# Recognizing a DUF4375 Domain: Substitutions in a Minibinder

The target is a DUF4375 domain-containing protein from the Telluria group, and the binder is a 91-residue minibinder.

Target sequence: MPRYSDHYLAQLLAQRDYLALVDLQGVASGWEGFDKNLPSFGWPCPIFVVFELVTWLAQADRSGVWTYYEATPVARSDCVLTTLDSLGAVEFHQQYARGKERWQNYEESEKLDKWIRENEQTLIDWAFTVLIDHPAELASVCD

Starting binder sequence: MIVEIYYPVRRRGETTYYRLLIFLDDDDNVVDMREEEIDEDEGEEGVNTVRFPDSGRTIPVPESFQRFLAMSQRALFRAAAQFVRKLLARQ

Computed backbone of the complex, before any changes:
């Protein structure tokens, strides 16, 4: 199976923006047999959490963050929480956990949507620190 | 070639149905994309399917990709382009 080049990955990491994250997510977590390598309940995989963040941000933007939680299996969101905890991402962990617990409550969901809008760039910046800190794992997921 | 993807987008108290039109050149590069809101009857008939109008082929959207169809348009267009290229590369 052809592998994405190191040059392409380096280009996306240098681009360092939202669309680069979406491109990386599409490469790694697409629909086909590649999903065998993206466990539904999560490896303790920092790269996987970055891709979940992209989905979380994009669904919050289009329809509201409640749609992310409604569509996300509990085992997967449990793995996201465990991984965020191990990465020391305290505020992101707290907000994600609140959403996971309270997404059906309209007022809580809207508060989280507002927080997400206000912190989007900070979350994107954090995501790239994770990607840069785990280069072998990133290369493996994109293979 | 044209590939069509049919999907619902749920919001509070409503569902909107969309069709994503993906235009590819002879090298399977995406050259244009358009998302169109469609009426409920058409949307329900085609929900979560990929259609190839030139051949008449229809396949289901894989569950692993369905969650991506509810993303914002700019993210969706990126994800859908990669999805279609991978789909066509399989055969």
């Amino acid at each position: 199976m052809p592998r994405y080049s190191d040059h392409y990955l380096a280009q996306l990491l240098a681009q360092r923006d939202y669309l680069a994250l979406v491109d990386l997510q599409g490469v790694a977590s697409g629909w086909e047999g590649f999903d065998k390598n993206l466990p539904s309940f999560g490896w303790p995989c920092p790269i996987f959490v970055v891709f979940e963040l992209v989905t979380w941000l994009a669904q919050a933007d289009r329809s509201g963050v409640w749609t992310y939680y409604e569509a996300t299996p509990v085992a997967r969101s449990d793995c996201v929480l465990t991984t965020l905890d191990s990465l020391g991402a305290v505020e992101f962990h707290q907000q994600y956990a609140r959403g996971k617990e309270r997404w059906q409550n309209y007022e809580e969901s809207e508060k989280l949507d507002k927080w997400i809008r206000e912190n989007e760039q900070t979350l994107i910046d954090w995501a790239f620190t994770v990607l840069i800190d785990h280069p072998a794992e990133l290369a493996s997921v994109c293979d | 070639m044209i590939v069509e993807i049919y999907y619902p987008v749920r919001r509070r108290g409503e569902t909107t149905y969309y069709r994503l039109l993906i235009f590819l050149d002879d090298d399977d590069n995406v050259v244009d994309m358009r998302e169109e809101e469609i009426d409920e009857d058409e949307g329900e008939e085609g929900v979560n399917t990929v259609r190839f109008p030139d051949s008449g082929r229809t396949i289901p959207v894989p569950e692993s990709f369905q969650r991506f169809l509810a993303m914002s348009q700019r993210a969706l267009f990126r994800a859908a382009a990669q999805f279609v290229r991978k789909l066509l590369a399989r055969q």

Nothing here was measured in a laboratory: the structures are computed, and each effect is called from a structure prediction model's own scoring of the interface.

## Step 1: V9Y/S72W

Putting tyrosine at position 9 and tryptophan at position 72 is predicted to impair binding severely. In the starting design, V9 on the binder's first strand packs against target R62. S72, in the loop between helices 2 and 3, shares a backbone-to-backbone hydrogen bond with target A58 and packs on D61. The model finds no reliable placement for the double variant, so its new contacts cannot be read. Both substitutions add a large aromatic ring where a small side chain sat, and crowding is a plausible cause, though the two are not separated. The starting design remains the current lead.

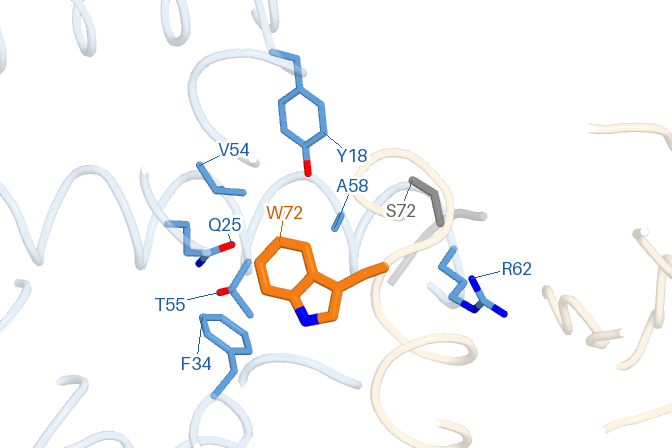
Close-up of S72W, with the old side chain in gray, the new one in orange and target residues, among them Y18, T55, A58 and R62, in blue. Each close-up shows one of several predicted models, with close polar atoms joined by dashes; the description keeps to bonds found in a majority of the models.

## Step 2: D32E

This substitution is predicted to be neutral. D32 lies on the binder's third strand and has no steady contact with the target, and neither does E32. Glutamate keeps the negative charge and adds only a little length, so at a position away from the interface there is probably little for the change to disturb. The current lead is kept without it.

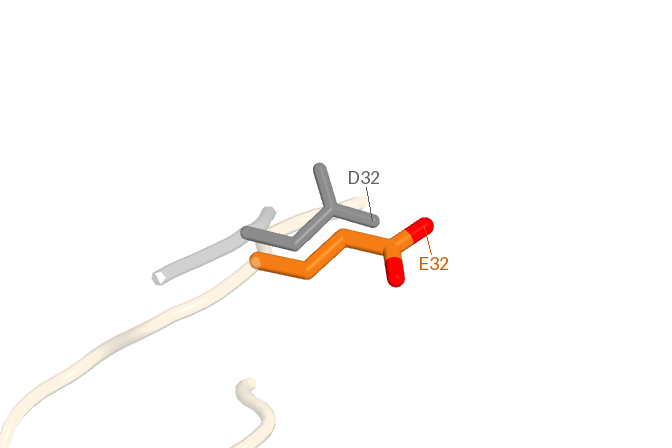
Close-up of D32E, where no target residue is close enough to be drawn.

## Step 3: R67K/R74Y

With both substitutions in place, the binder is much less likely to bind, by the model. R67, on helix 2, forms a salt bridge with target E52 and a hydrogen bond with T72, while tolerating the like charge of R76 nearby. R74, on helix 3, packs on Y18 and L19 and pairs with E120. The variant has no trustworthy pose to compare. Lysine could still carry the positive charge at 67, but tyrosine at 74 cannot replace the charge that faces E120. That loss may contribute, yet the pair leaves the blame unassigned. Neither change is carried forward.

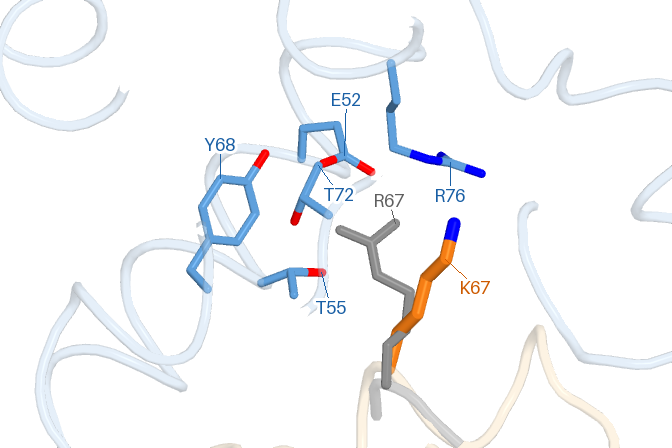
Close-up of R67K laid onto the earlier design's pose, with target residues E52, T55, Y68, T72 and R76.

## Step 4: S72E/L76D

The model calls this pair strongly deleterious. S72 again starts from its backbone hydrogen bond with target A58 and its packing on D61. L76, on helix 3, makes only marginal contact with R62. No dependable pose emerges for the variant. Glutamate brings a negative charge toward D61, and aspartate replaces a greasy side chain with a charged one, so either could be costly. The result does not say which matters more, and the current lead is unchanged.

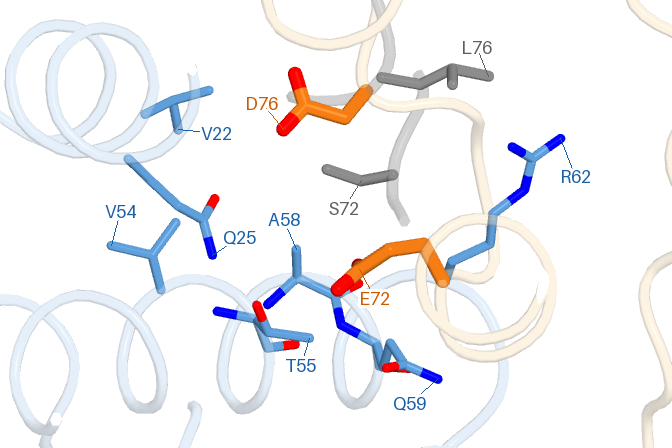
Close-up of S72E and L76D laid onto the earlier design's pose, with target residues including V22, T55, A58, Q59 and R62.

## Step 5: P62M/R90Y

Together these substitutions are predicted to impair binding, by a clear but not extreme margin. P62, in a loop, packs on target W31; M62 has only a faint contact with E32 instead. R90, on helix 3, packs on W31 and forms a salt bridge with E32, whereas Y90 has no steady contact at all. Elsewhere, R67 loses its hydrogen bond to T72, and K86 comes near the like-charged R3. The lost contacts around W31 and E32 fit the decline, but they cannot be divided between the two edits. Both are dropped.

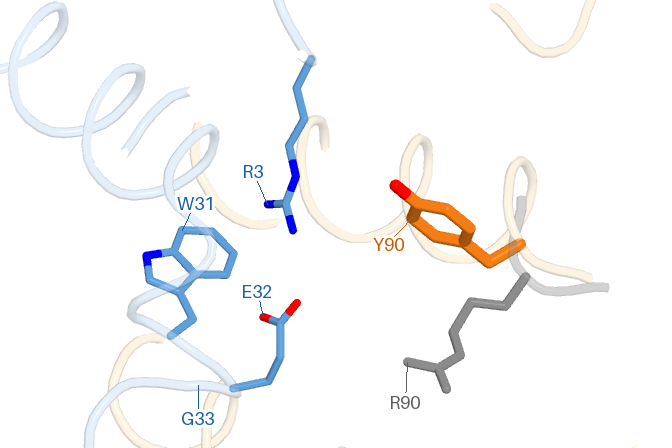
Close-up of R90Y, with target residues R3, W31, E32 and G33.

## Step 6: L69A

Trimming this leucine to alanine is predicted to be highly deleterious. L69 sits on helix 2 and only grazes target R62, so the direct contact lost is small. The variant has no reliable pose, and the interface contacts alone do not explain so large an effect. One possibility is that leucine's hydrophobic bulk helps hold the binder's own helices in place, which alanine would do less well. Leucine stays in the current lead.

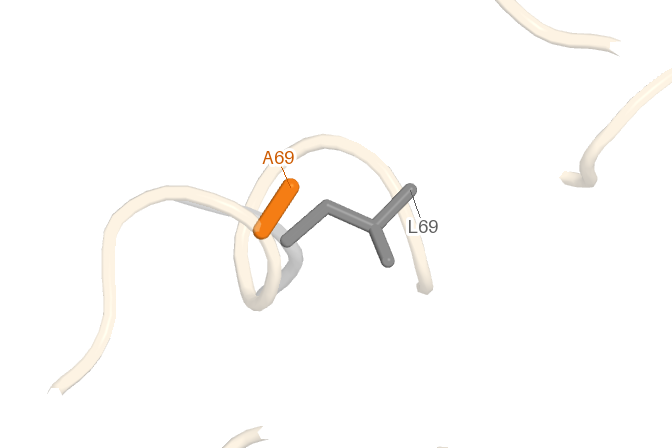
Close-up of L69A, where no target residue is close enough to be drawn.

## Step 7: E14R/K86A

This pair is predicted to improve binding and becomes the current lead. E14, on the second strand, has no steady target contact, and R14 gains none. On helix 3, the side chain of K86 hydrogen-bonds to the backbone of target G26; A86 gives that up and packs on W31. M71 also gains packing on T55, while R74 loses its contact with L19 and R90 its salt bridge with E32. The exchange at 86 suggests that a small, nonpolar side chain suits the ground beside the tryptophan. Still, the edits arrive together, so the gain belongs to the pair.

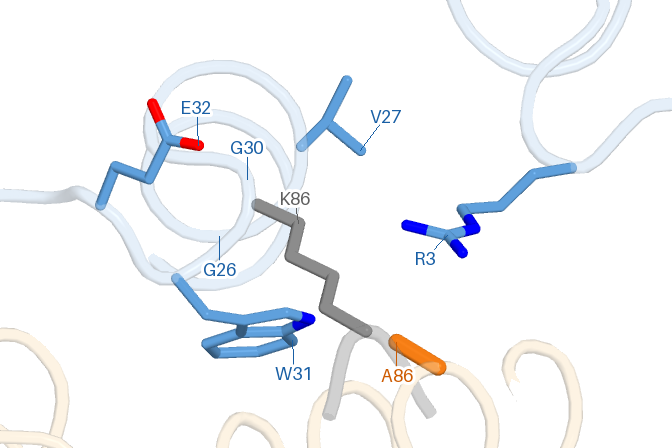
Close-up of K86A, with target residues R3, G26, V27, G30, W31 and E32.

## Step 8: F68V/A89Q

Added to the new lead, these substitutions make the binder less likely to bind, by the model. F68, on helix 2, packs on target Q25 and F34. V68 reaches W31 instead, losing both earlier partners. A89, on helix 3, has no steady contact before or after becoming glutamine. Nearby, A75 loses V22 and A86 loses W31. Valine offers less hydrophobic surface than phenylalanine, and it has no aromatic ring, which may explain the looser packing; a contribution from A89Q is not excluded. The lead keeps F68 and A89.

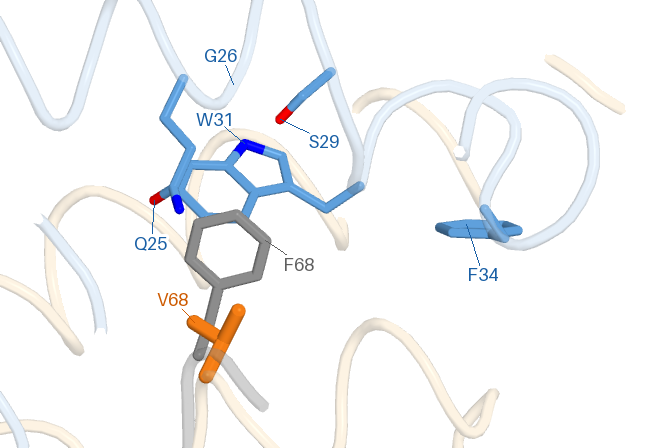
Close-up of F68V, with target residues Q25, G26, S29, W31 and F34.

## Step 9: A70H/Q82D

The predicted effect of this pair is a large loss. A70, on helix 2, packs on target Q59. Q82, on helix 3, hydrogen-bonds to D23 and packs on W31. The variant yields no pose firm enough to compare. Aspartate at 82 would face D23 with a like charge where a neutral amide had been, a likely source of repulsion, while histidine puts a bulkier group in alanine's place. Which change does the damage is unresolved, and neither enters the lead.

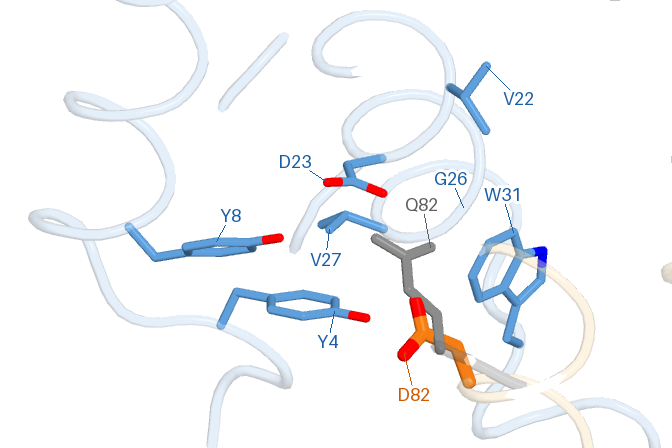
Close-up of Q82D, with target residues including Y8, D23, G26, V27 and W31.

## Step 10: A75Y

On its own, this substitution is predicted to impair binding badly. A75, on helix 3, packs on target Y18 and V22. Y75 keeps both partners and adds L19, so a simple count of neighbors would point the other way. The contacts do not account for the drop. Tyrosine is far larger than alanine, and a plausible reading is that it touches more of the target only by straining a close fit. Alanine remains in the lead.

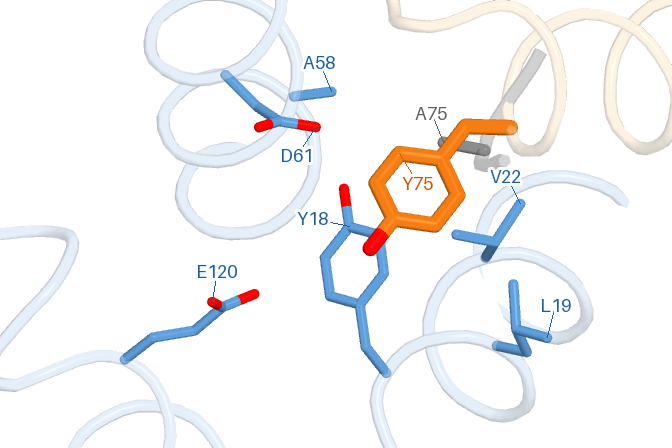
Close-up of A75Y, with target residues Y18, L19, V22, A58, D61 and E120.

## Step 11: S72D

Here the model predicts a benefit, and D72 joins the current lead. S72 holds its backbone-to-backbone hydrogen bond with target A58 and packs on D61. D72 retains both and adds a hydrogen bond to Y18, along with packing on that residue. It also sits close to the like charge of D61, which should be unfavorable. The new polar contact with the tyrosine probably outweighs that penalty. Because the edit is made alone, the predicted gain can be assigned to it.

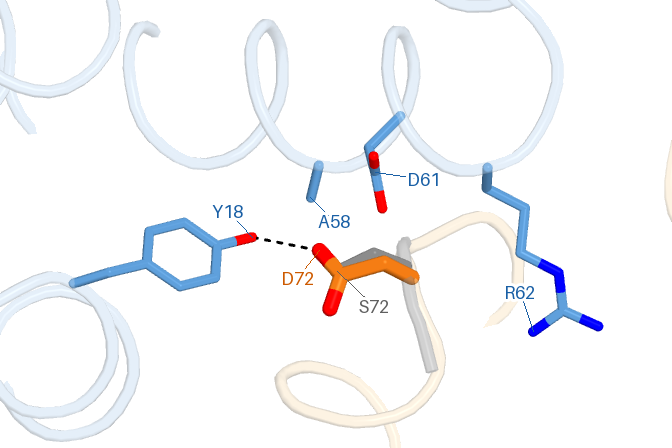
Close-up of S72D, with target residues Y18, A58, D61 and R62.

## Step 12: E35R/F83Y

These substitutions are together predicted to be strongly deleterious. E35, on the third strand, forms a salt bridge with target R62, and F83, on helix 3, packs on W31. No usable pose is available for the variant. Arginine at 35 would replace an attraction to R62 with a repulsion between like charges, a likely part of the problem. Tyrosine keeps the aromatic ring at 83 but adds a polar hydroxyl, and its separate effect is unknown. The lead retains E35 and F83.

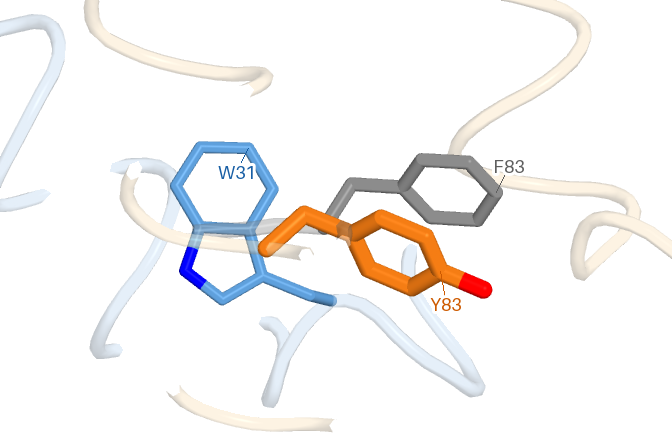
Close-up of F83Y, with target residue W31.

## Step 13: R10M/D72Q

This combination is much less likely to bind, by the model. R10, on the first strand, packs on target W66, forms a salt bridge with E70 and makes a hydrogen bond to S63 through its backbone. D72 contributes the hydrogen bond to Y18 described above. The variant cannot be placed with confidence. Methionine has no charge with which to answer E70, which may be costly; glutamine at 72 is polar but uncharged, and its share of the loss is not isolated. R10 and D72 both stay.

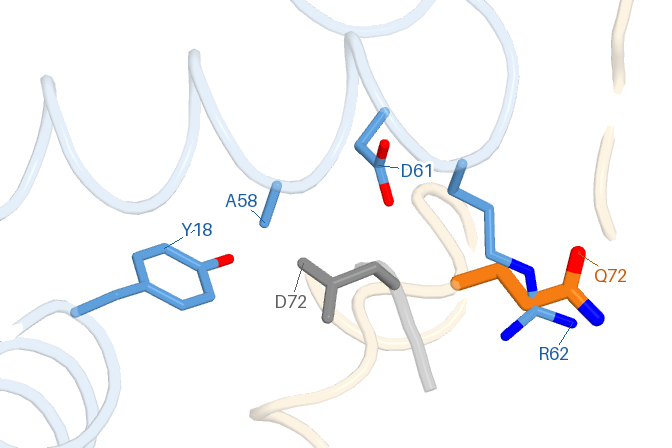
Close-up of D72Q laid onto the earlier design's pose, with target residues Y18, A58, D61 and R62.

## Step 14: F77Y

The predicted effect is neutral. F77, on helix 3, has no steady contact with the target, nor does Y77. The only recorded shift is at R67, which picks up packing on target T55. Tyrosine preserves the ring and adds one hydroxyl, a modest change that the binder seems to accept here. The lead continues with phenylalanine.

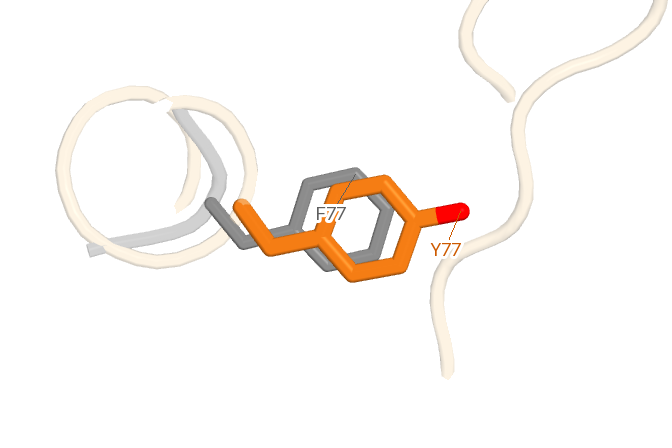
Close-up of F77Y, where no target residue is close enough to be drawn.

## Step 15: T16V/V50I

This pair is predicted to be beneficial, and both substitutions are carried forward. T16 lies on the second strand and V50 on the fourth, and neither position has a steady target contact before or after the change. The one gain at the interface is remote: the side chain of Q82 now hydrogen-bonds to the backbone of target D23. Both edits increase hydrophobic character, so they may steady the binder's own fold, but the contacts do not demonstrate this or separate the two.

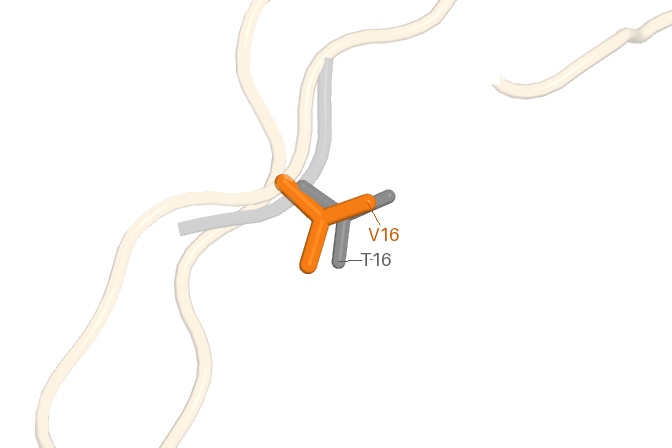
Close-up of T16V, where no target residue is close enough to be drawn.

## Step 16: M71Q

Glutamine at this position is predicted to impair binding by a large margin. M71, in the loop after helix 2, packs on target T55 and A58, and its backbone hydrogen-bonds to R62. Q71 keeps A58 and the backbone bond but loses T55. The disturbance spreads: S64 loses its hydrogen bond to the backbone of W31 and its packing there, and A75 loses Y18, while R67 gains packing on R76. A polar amide is probably a poor substitute for methionine's hydrophobic side chain. The lead keeps M71.

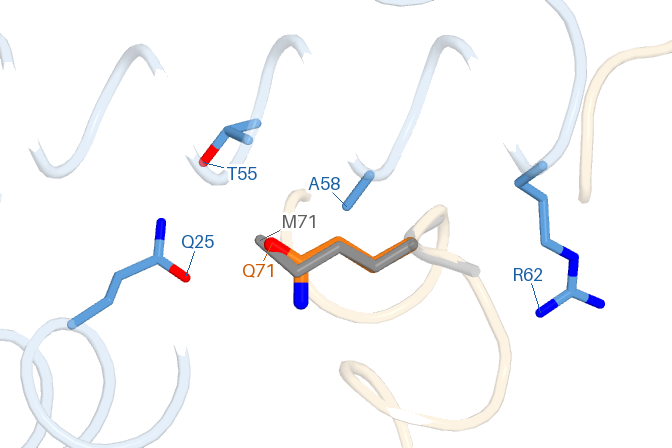
Close-up of M71Q, with target residues Q25, T55, A58 and R62.

## Step 17: M71E/R74Y

The model predicts a severe loss for this pair. M71 starts from the same contacts with T55, A58 and R62, while R74 now only skims Y18 and L19. No credible pose is found for the variant. Glutamate is charged as well as polar, so it too gives up methionine's hydrophobic character, in keeping with the result for glutamine alone. The contribution of R74Y remains unknown, and neither edit is adopted.

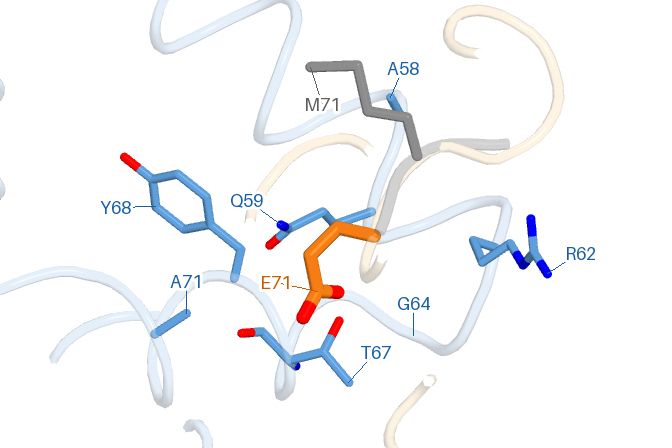
Close-up of M71E laid onto the earlier design's pose, with target residues including A58, Q59, R62, T67 and Y68.

## The final design

The best design overall is the lead from step 15, which combines E14R, K86A, S72D, T16V and V50I. It is predicted to be a far better binder than the starting design.

Final binder sequence: MIVEIYYPVRRRGRTVYYRLLIFLDDDDNVVDMREEEIDEDEGEEGVNTIRFPDSGRTIPVPESFQRFLAMDQRALFRAAAQFVRALLARQ

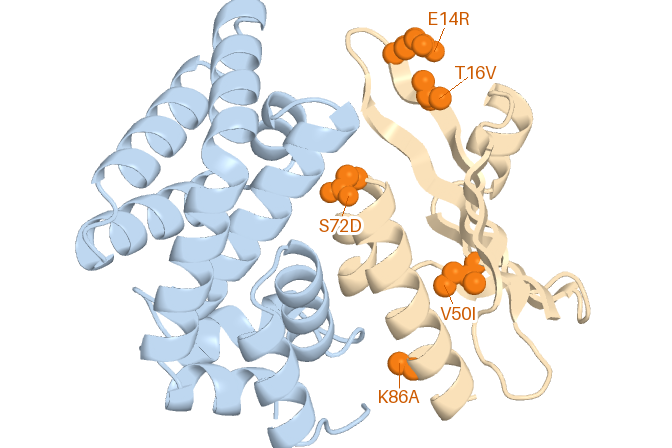
The whole final complex, with the target in pale blue, the binder in pale orange and the side chains that differ from the start as orange spheres.

## What this target wants from a binder

The predictions favor a hydrophobic and aromatic surface facing target W31, with F65, F68 and F83 packing there and A86 beside them in step 7. Around this patch, charges should be complementary: binder R10 with target E70, R67 with E52, R78 with D23, R90 with E32, and E35 with R62. Most of these pairings were disturbed only alongside other edits, and R78 was never varied, so their individual worth is inferred from the contacts.

The loop between helices 2 and 3 gives the clearest lessons. Position 71 favors hydrophobic methionine; glutamine alone is predicted to be costly. Position 72 favors aspartate, which reaches Y18, while tryptophan, glutamate and glutamine appear only in losing pairs. Position 75 favors small alanine over tyrosine, even though tyrosine touches more of the target. Position 69 favors leucine over alanine, despite its slight contact.

Best avoided, then, are bulk at tightly packed small positions, polar replacements for buried-looking hydrophobic ones, and like charges facing R62 or D23. The last is a caution rather than a rule, since D72 is favored despite lying near D61. Finally, gains need not come from direct contact: the pair at 16 and 50 is predicted to help from outside the interface.